# Swapping side chains on a minibinder for a Serratia YmgB/AriR protein

The target is a Serratia protein of the YmgB/AriR family of biofilm development regulators, and the sequence here may be one domain of it.

Target sequence: MRADSLSQDEIHKLKSIELIIGHCVVILLVKKMRISAENILSQIVIEMESTPDEDKFKLYRAALEFLGTNSKFPSLNNFNTSRK

Its site is almost entirely helical and mixes hydrophobic side chains with charged ones. The binder is a 65-residue minibinder that faces this surface with three β-strands.

Starting binder: SLSKAEIIERAKKKAREIAAEELGESGIEIEHIIFSKSGDIVYVGVKTSDNNVIFVRIPVKDLED

Predicted complex (target, then binder):
Amino acid sequence: MRADSLSQDEIHKLKSIELIIGHCVVILLVKKMRISAENILSQIVIEMESTPDEDKFKLYRAALEFLGTNSKFPSLNNFNTSRK
Amino acid sequence: SLSKAEIIERAKKKAREIAAEELGESGIEIEHIIFSKSGDIVYVGVKTSDNNVIFVRIPVKDLED
């Protein structure tokens, strides 16, 4: 198995996660809400529950778990971290 | 009729039980609590031993006696 290439299914999943997160960010901006991991996660849940399609539900769940896994950084509580 | 705070505490306890029973994970950390829009479901983000977060879906009805 080639470890340095993504399968077609992995590429599709990553693209779907990207689109879902981006869609949720746009909704938050329209609502004039802060862009935070917590608000994005909550918006993903809202969108996930409004879909009748089980396959789409699974993609929303994957986006939820991706962001939930990758959003807890010690220094990301505000935009003005000491990094740069 | 439970308060939101009581629902959250029961959801954390239930999520730890589910993680132990279904995932074989003990001592997990609760990372996220997310209510559904209607408030009838709570999603609990639990951090597994490989540092991934899995969301456990818990109907609020399962937390009420």

The site includes target L41, S42, V45, I46, M48 and E49 in one stretch, and target F57, R61, L64, E65, G68, T69 and S71 in another, followed by target K72 in a loop. Below, target residues are always labelled as such, and all others belong to the binder.

Structures and binding outcomes here are computed, so experiments might show something different. Each mutant is compared with the baseline, the best design so far, beginning with the starting binder.

## 1. Y43→V

Y43, on the second strand, rests against target V45, M48 and E49 and hydrogen-bonds to that glutamate. The predicted effect of Y43→V on affinity is detrimental.

Of these partners, valine keeps only target V45. The binder shifts, gaining hydrogen bonds from S38 to target E49 but losing the hold of H32 on target G68. Valine is probably too small to span this patch.

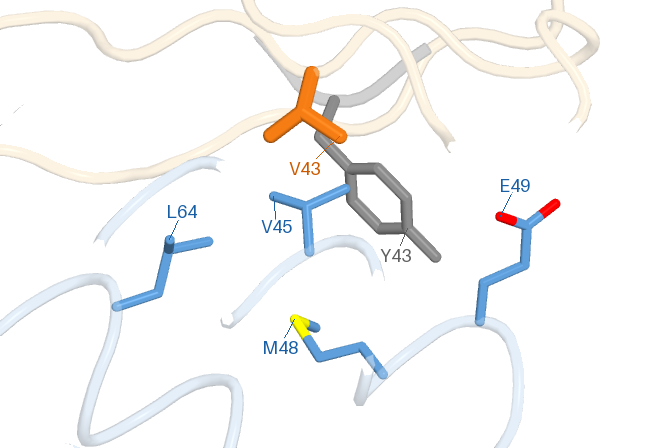
Y43→V beside target V45, M48, E49 and L64, with the old side chain gray, the new one orange and target residues blue. Here and below, any dashes link polar atoms that lie close in one sampled model; only those that persist from model to model count as bonds in the text.

## 2. V53→N and F55→Y

On the third strand, V53 lies against target G68 and T69, and F55 against target L64, E65 and G68. Both also hydrogen-bond to the target through their backbones. In the modelled complex, this pair is a strongly affinity-reducing change.

No reliable pose emerges. Both swaps add polar groups where nonpolar side chains sat, which may be costly, but this mutant cannot separate their effects.

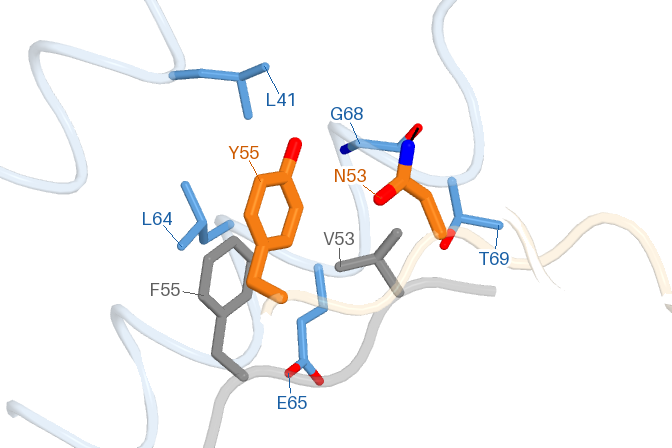
V53→N and F55→Y with target L41, L64, E65, G68 and T69.

## 3. V53→Q and F55→D

Here a longer amide replaces the valine over target G68 and T69, and an acid replaces the ring beside target L64 and E65. According to the prediction, these swaps make the binder much worse at holding the target.

The binder cannot be placed with confidence. Plausibly, aspartate gives up the ring's packing and repels target E65, though glutamine may also contribute.

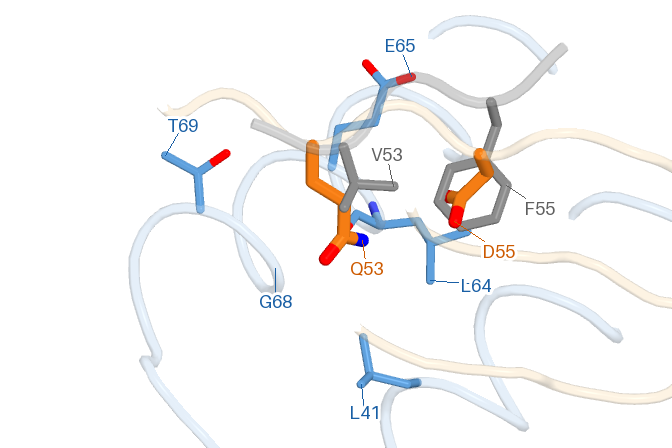
V53→Q and F55→D with target L41, L64, E65, G68 and T69.

## 4. E31→Q and K37→R

E31, on the first strand, grazes target K72, while the loop residue K37 leans on target I46. The expected effect on affinity is detrimental.

In a shifted pose, Q31 and H32 meet target F73, and K12 and I30 hydrogen-bond to the backbone of target L76. Meanwhile, R37 hardly reaches target I46 and H32 leaves target G68. The new contacts apparently do not repay the losses, and either swap could be responsible.

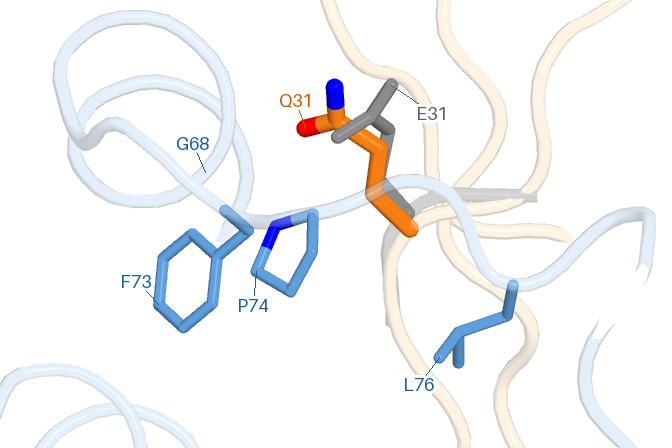
E31→Q with target G68, F73, P74 and L76, the old binder laid onto the new pose.

## 5. V53→N

V53 covers target G68 and T69 and bonds to the latter through its backbone. Taken alone, V53→N is computed to be a strongly affinity-reducing change.

Asparagine keeps these contacts and adds a hydrogen bond to the backbone of target G68, while I54 loses target E65. That hardly explains so large a drop. Perhaps stripping water from the amide costs more than the new bond returns.

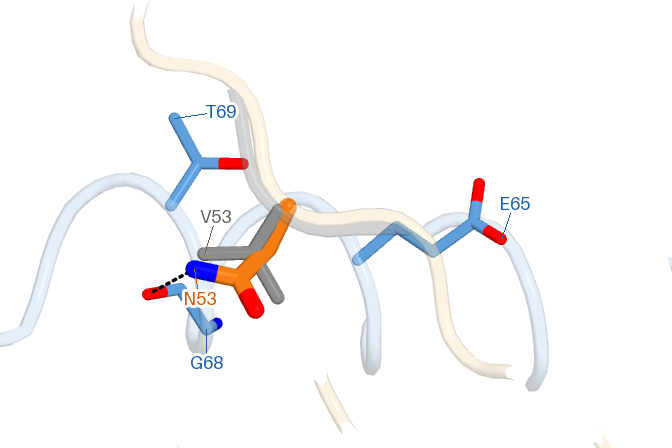
V53→N with target E65, G68 and T69.

## 6. I54→L

I54, on the third strand, sits against target E65. According to the prediction, I54→L leaves the binder about as good at holding the target.

Leucine only brushes the glutamate, suggesting that this contact contributes little. The baseline keeps isoleucine.

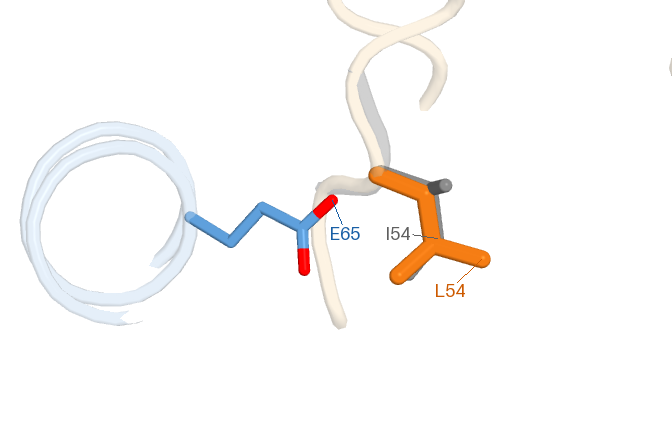
I54→L beside target E65.

## 7. E31→Y

An aromatic ring replaces E31, which lightly touches target K72. The predicted effect on affinity is detrimental.

The pose moves, with Y31 skimming target S75 and H32 meeting target F73. The glutamate may supply a useful attraction to the lysine, since charges interact even without close packing.

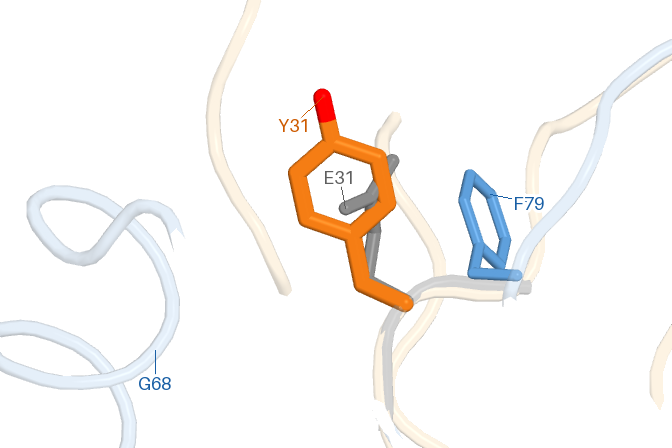
E31→Y with target G68 and F79, the old binder laid onto the new pose.

## 8. V53→L and F55→L

Leucines replace both residues covering target L64, E65, G68 and T69. In the modelled complex, this is a strongly affinity-reducing change.

There is no dependable pose to inspect. Both positions remain nonpolar, so shape probably matters at one or both.

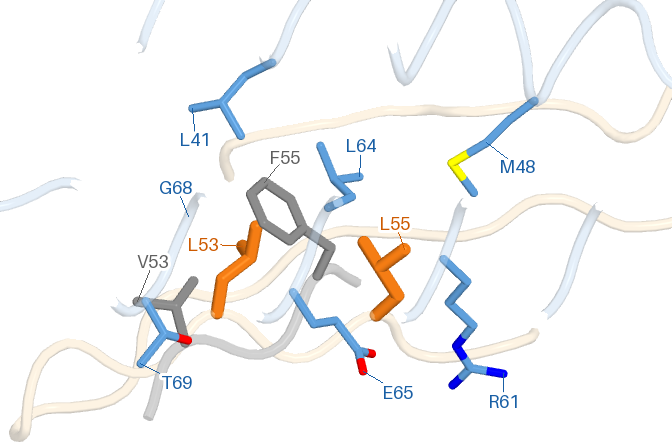
V53→L and F55→L with target residues including L64, E65, G68 and T69.

## 9. N51→D

N51, on the third strand, makes only glancing contact with target T69. N51→D is predicted to make the binder no better or worse at holding the target.

Aspartate touches the threonine just as lightly, so this position seems peripheral enough to accept a charge. The swap is not kept.

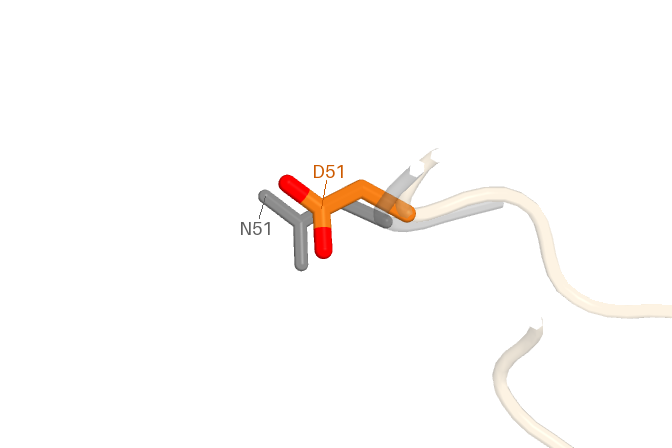
N51→D, with no target residue close enough to be drawn.

## 10. F55→H

F55 lays its ring against target L64, E65 and G68, and its backbone bonds to target R61 and E65. The computed effect of F55→H on affinity is severely detrimental.

This single swap leaves the binder without a trustworthy pose. Histidine is aromatic but smaller and more polar, which likely suits this surface poorly.

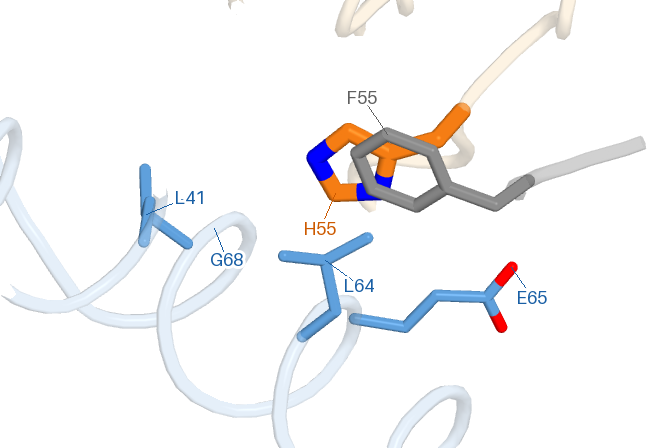
F55→H with target L41, L64, E65 and G68.

## 11. K37→R and F55→W

K37 contacts target I46, and F55 contacts target L64, E65 and G68. Together, the swaps are predicted to be a strongly affinity-reducing change.

R37 keeps target I46 but sits near the like charge of target K31. W55 reaches target L41 and bonds to the backbone of target L64, but loses target G68 and its own backbone bonds. Repulsion, an oversized ring or both could be at fault.

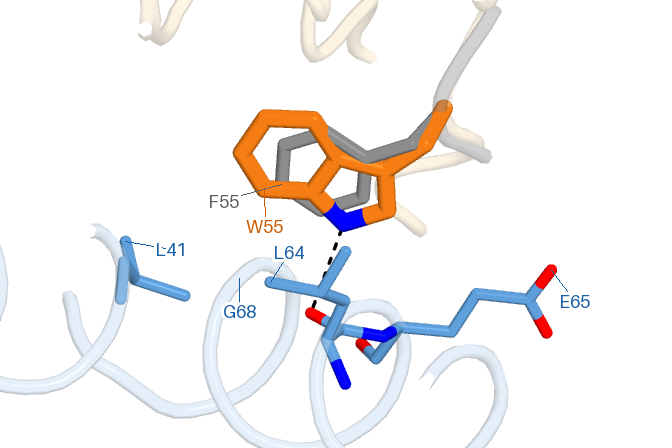
F55→W with target L41, L64, E65 and G68.

## 12. I34→V and Y43→W

I34, on the first strand, nestles against target L41, S42 and V45, while Y43 covers target V45, M48 and E49. According to the prediction, these swaps make the binder better at holding the target, and the mutant becomes the baseline.

V34 keeps the same partners. W43 retains target V45, M48 and a hydrogen bond to target E49, and extends to target F57 and R61, although I54 loses target E65. The broader ring plausibly helps, but neither swap is tested alone.

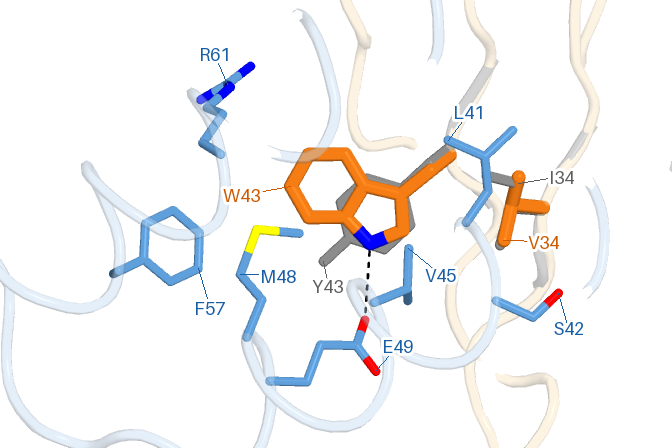
I34→V and Y43→W with target L41, S42, V45, M48, E49, F57 and R61.

## 13. F55→L

In this baseline, F55 presses on target L64 and E65. The expected effect of F55→L on affinity is severely detrimental.

Leucine keeps those partners and the backbone bonds, and also packs against target R61. However, the binder shifts and H32 loses its hydrogen bond to target G68. The flat phenyl ring may seat the sheet in a way that leucine cannot.

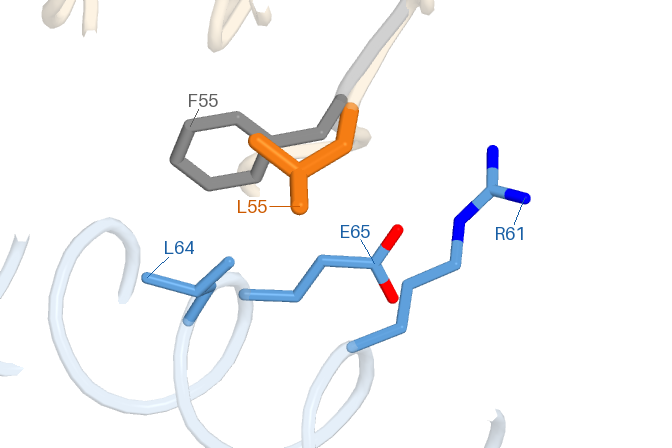
F55→L with target R61, L64 and E65, the old binder laid onto the new pose.

## 14. E31→V

E31, still just within reach of target K72, becomes small and nonpolar. In the modelled complex, this is an affinity-reducing change.

Valine makes only faint contact with target F73. As with tyrosine and glutamine, the negative charge is gone, which is the simplest shared explanation.

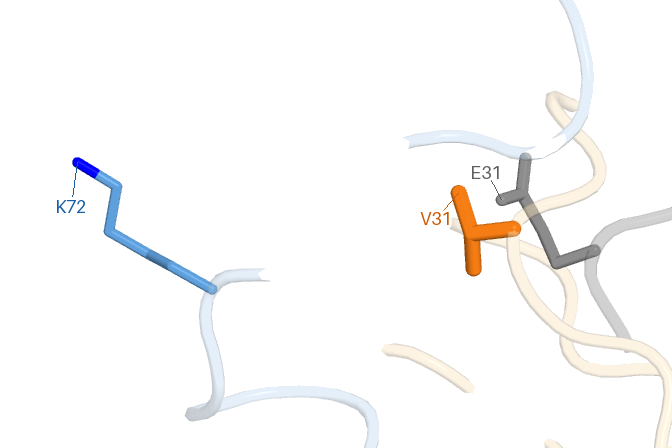
E31→V beside target K72.

## 15. F35→I and W43→I

F35, on the first strand, scarcely meets target V45, whereas W43 spans target V45, M48, F57 and R61. The swaps are predicted to make the binder much worse at holding the target.

No pose is convincing. Losing the large ring at position 43 would fit the result for Y43→V, but F35 might also support the binder's fold.

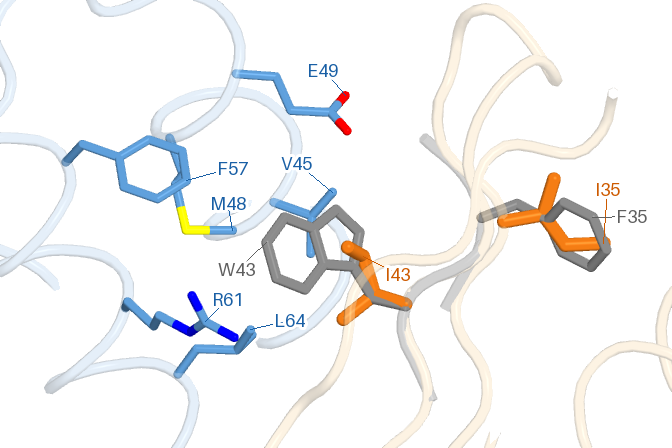
F35→I and W43→I, laid onto the earlier design's pose, with target V45, M48, E49, F57, R61 and L64.

## 16. K47→R

K47, on the second strand, has no consistent contact with the target. The predicted effect of K47→R on affinity is beneficial, and it joins V34 and W43 in the baseline.

Arginine lies against target T69 and hydrogen-bonds to its backbone. The charge is unchanged, so the gain likely comes from the reach and bonding geometry of the guanidinium group.

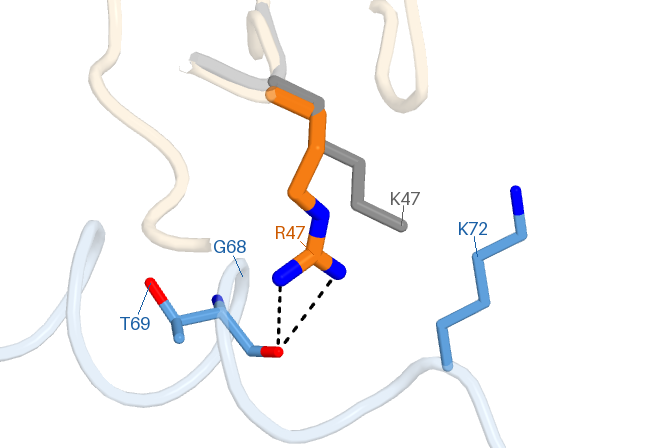
K47→R with target G68, T69 and K72.

## 17. K12→E and S36→N

K12, in the first helix, has no lasting target contact, while the loop residue S36 hydrogen-bonds to target E49. The pair is computed to be roughly affinity-neutral and is not kept.

E12 stays off the interface. N36 preserves the bond and adds packing against target E49, apparently doing much the same job as serine.

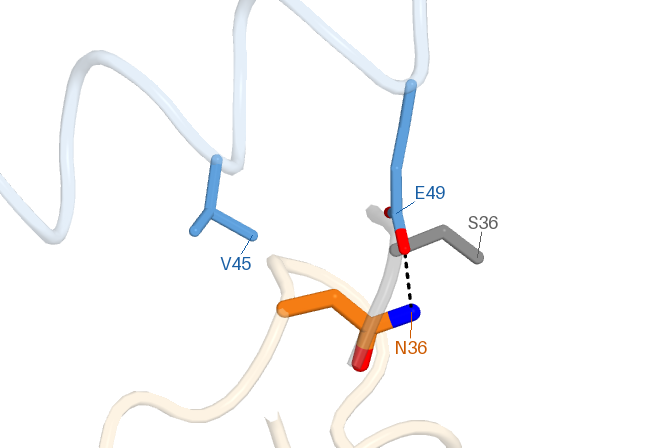
S36→N with target V45 and E49.

## 18. V53→L

V53 sits on target G68 and T69, now sharing the threonine with R47. According to the prediction, V53→L makes the binder far worse at holding the target.

The pose shifts, L53 and R47 both stop packing against target T69, and H32 loses target G68, though R47 gains a bond to that glycine's backbone. Since asparagine also fares badly, this spot seems to need a side chain that is both compact and nonpolar.

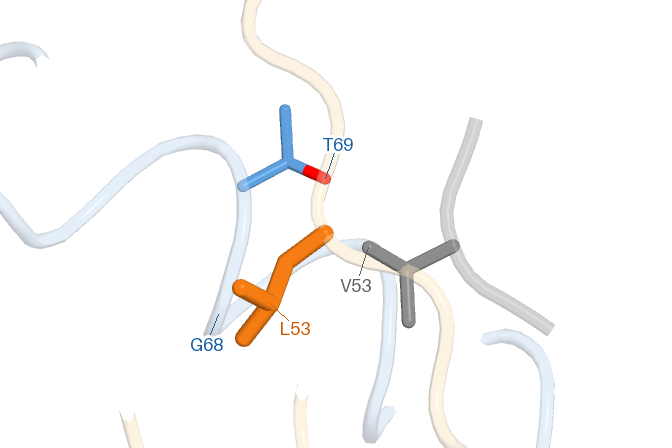
V53→L with target G68 and T69.

## 19. K12→E

This swap alone reverses the charge of K12, which has no steady partner on the target. No appreciable effect on affinity is expected.

Glutamate finds no partner either, which probably explains the indifference. The baseline keeps lysine.

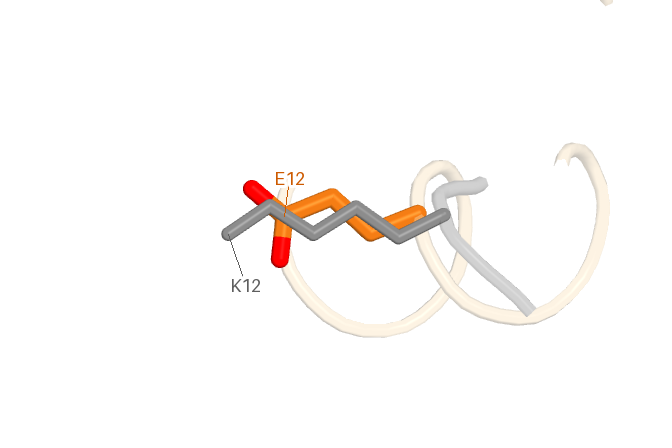
K12→E, with no target residue close enough to be drawn.

## What this target wants from a binder

The best design carries I34→V, Y43→W and K47→R. It is predicted to bind better than the starting binder, and its interface is modelled with confidence.

Final binder: SLSKAEIIERAKKKAREIAAEELGESGIEIEHIVFSKSGDIVWVGVRTSDNNVIFVRIPVKDLED

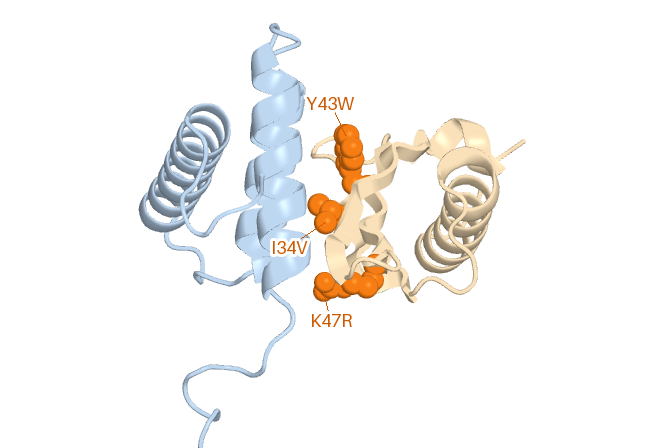
The final complex, with the target pale blue, the binder pale orange and side chains that differ from the start as orange spheres.

The predictions favor a closely fitted, nonpolar third strand. That means valine at position 53, over target G68 and T69, and phenylalanine at 55, against target L41, L64, E65 and G68, both with their backbone hydrogen bonds intact. On the first strand, H32 bonds to the backbone of target G68, a link that several poorer mutants lose.

They also favor a large aromatic at position 43, with tryptophan covering target V45, M48, F57 and R61, paired with valine at 34 against target L41, S42 and V45. At the edges, they prefer arginine at 47 to reach target T69 and glutamate at 31 near target K72. Positions 12, 36, 51 and 54 tolerate the swaps tried, without predicted gain.

The predictions argue against polar or reshaped side chains at 53 and 55, a small one at 43, and a neutral one at 31. Arginine at 37 appears only in poorer double mutants, so its own effect is unresolved. Extra hydrogen bonds do not appear to compensate for disturbing the central fit.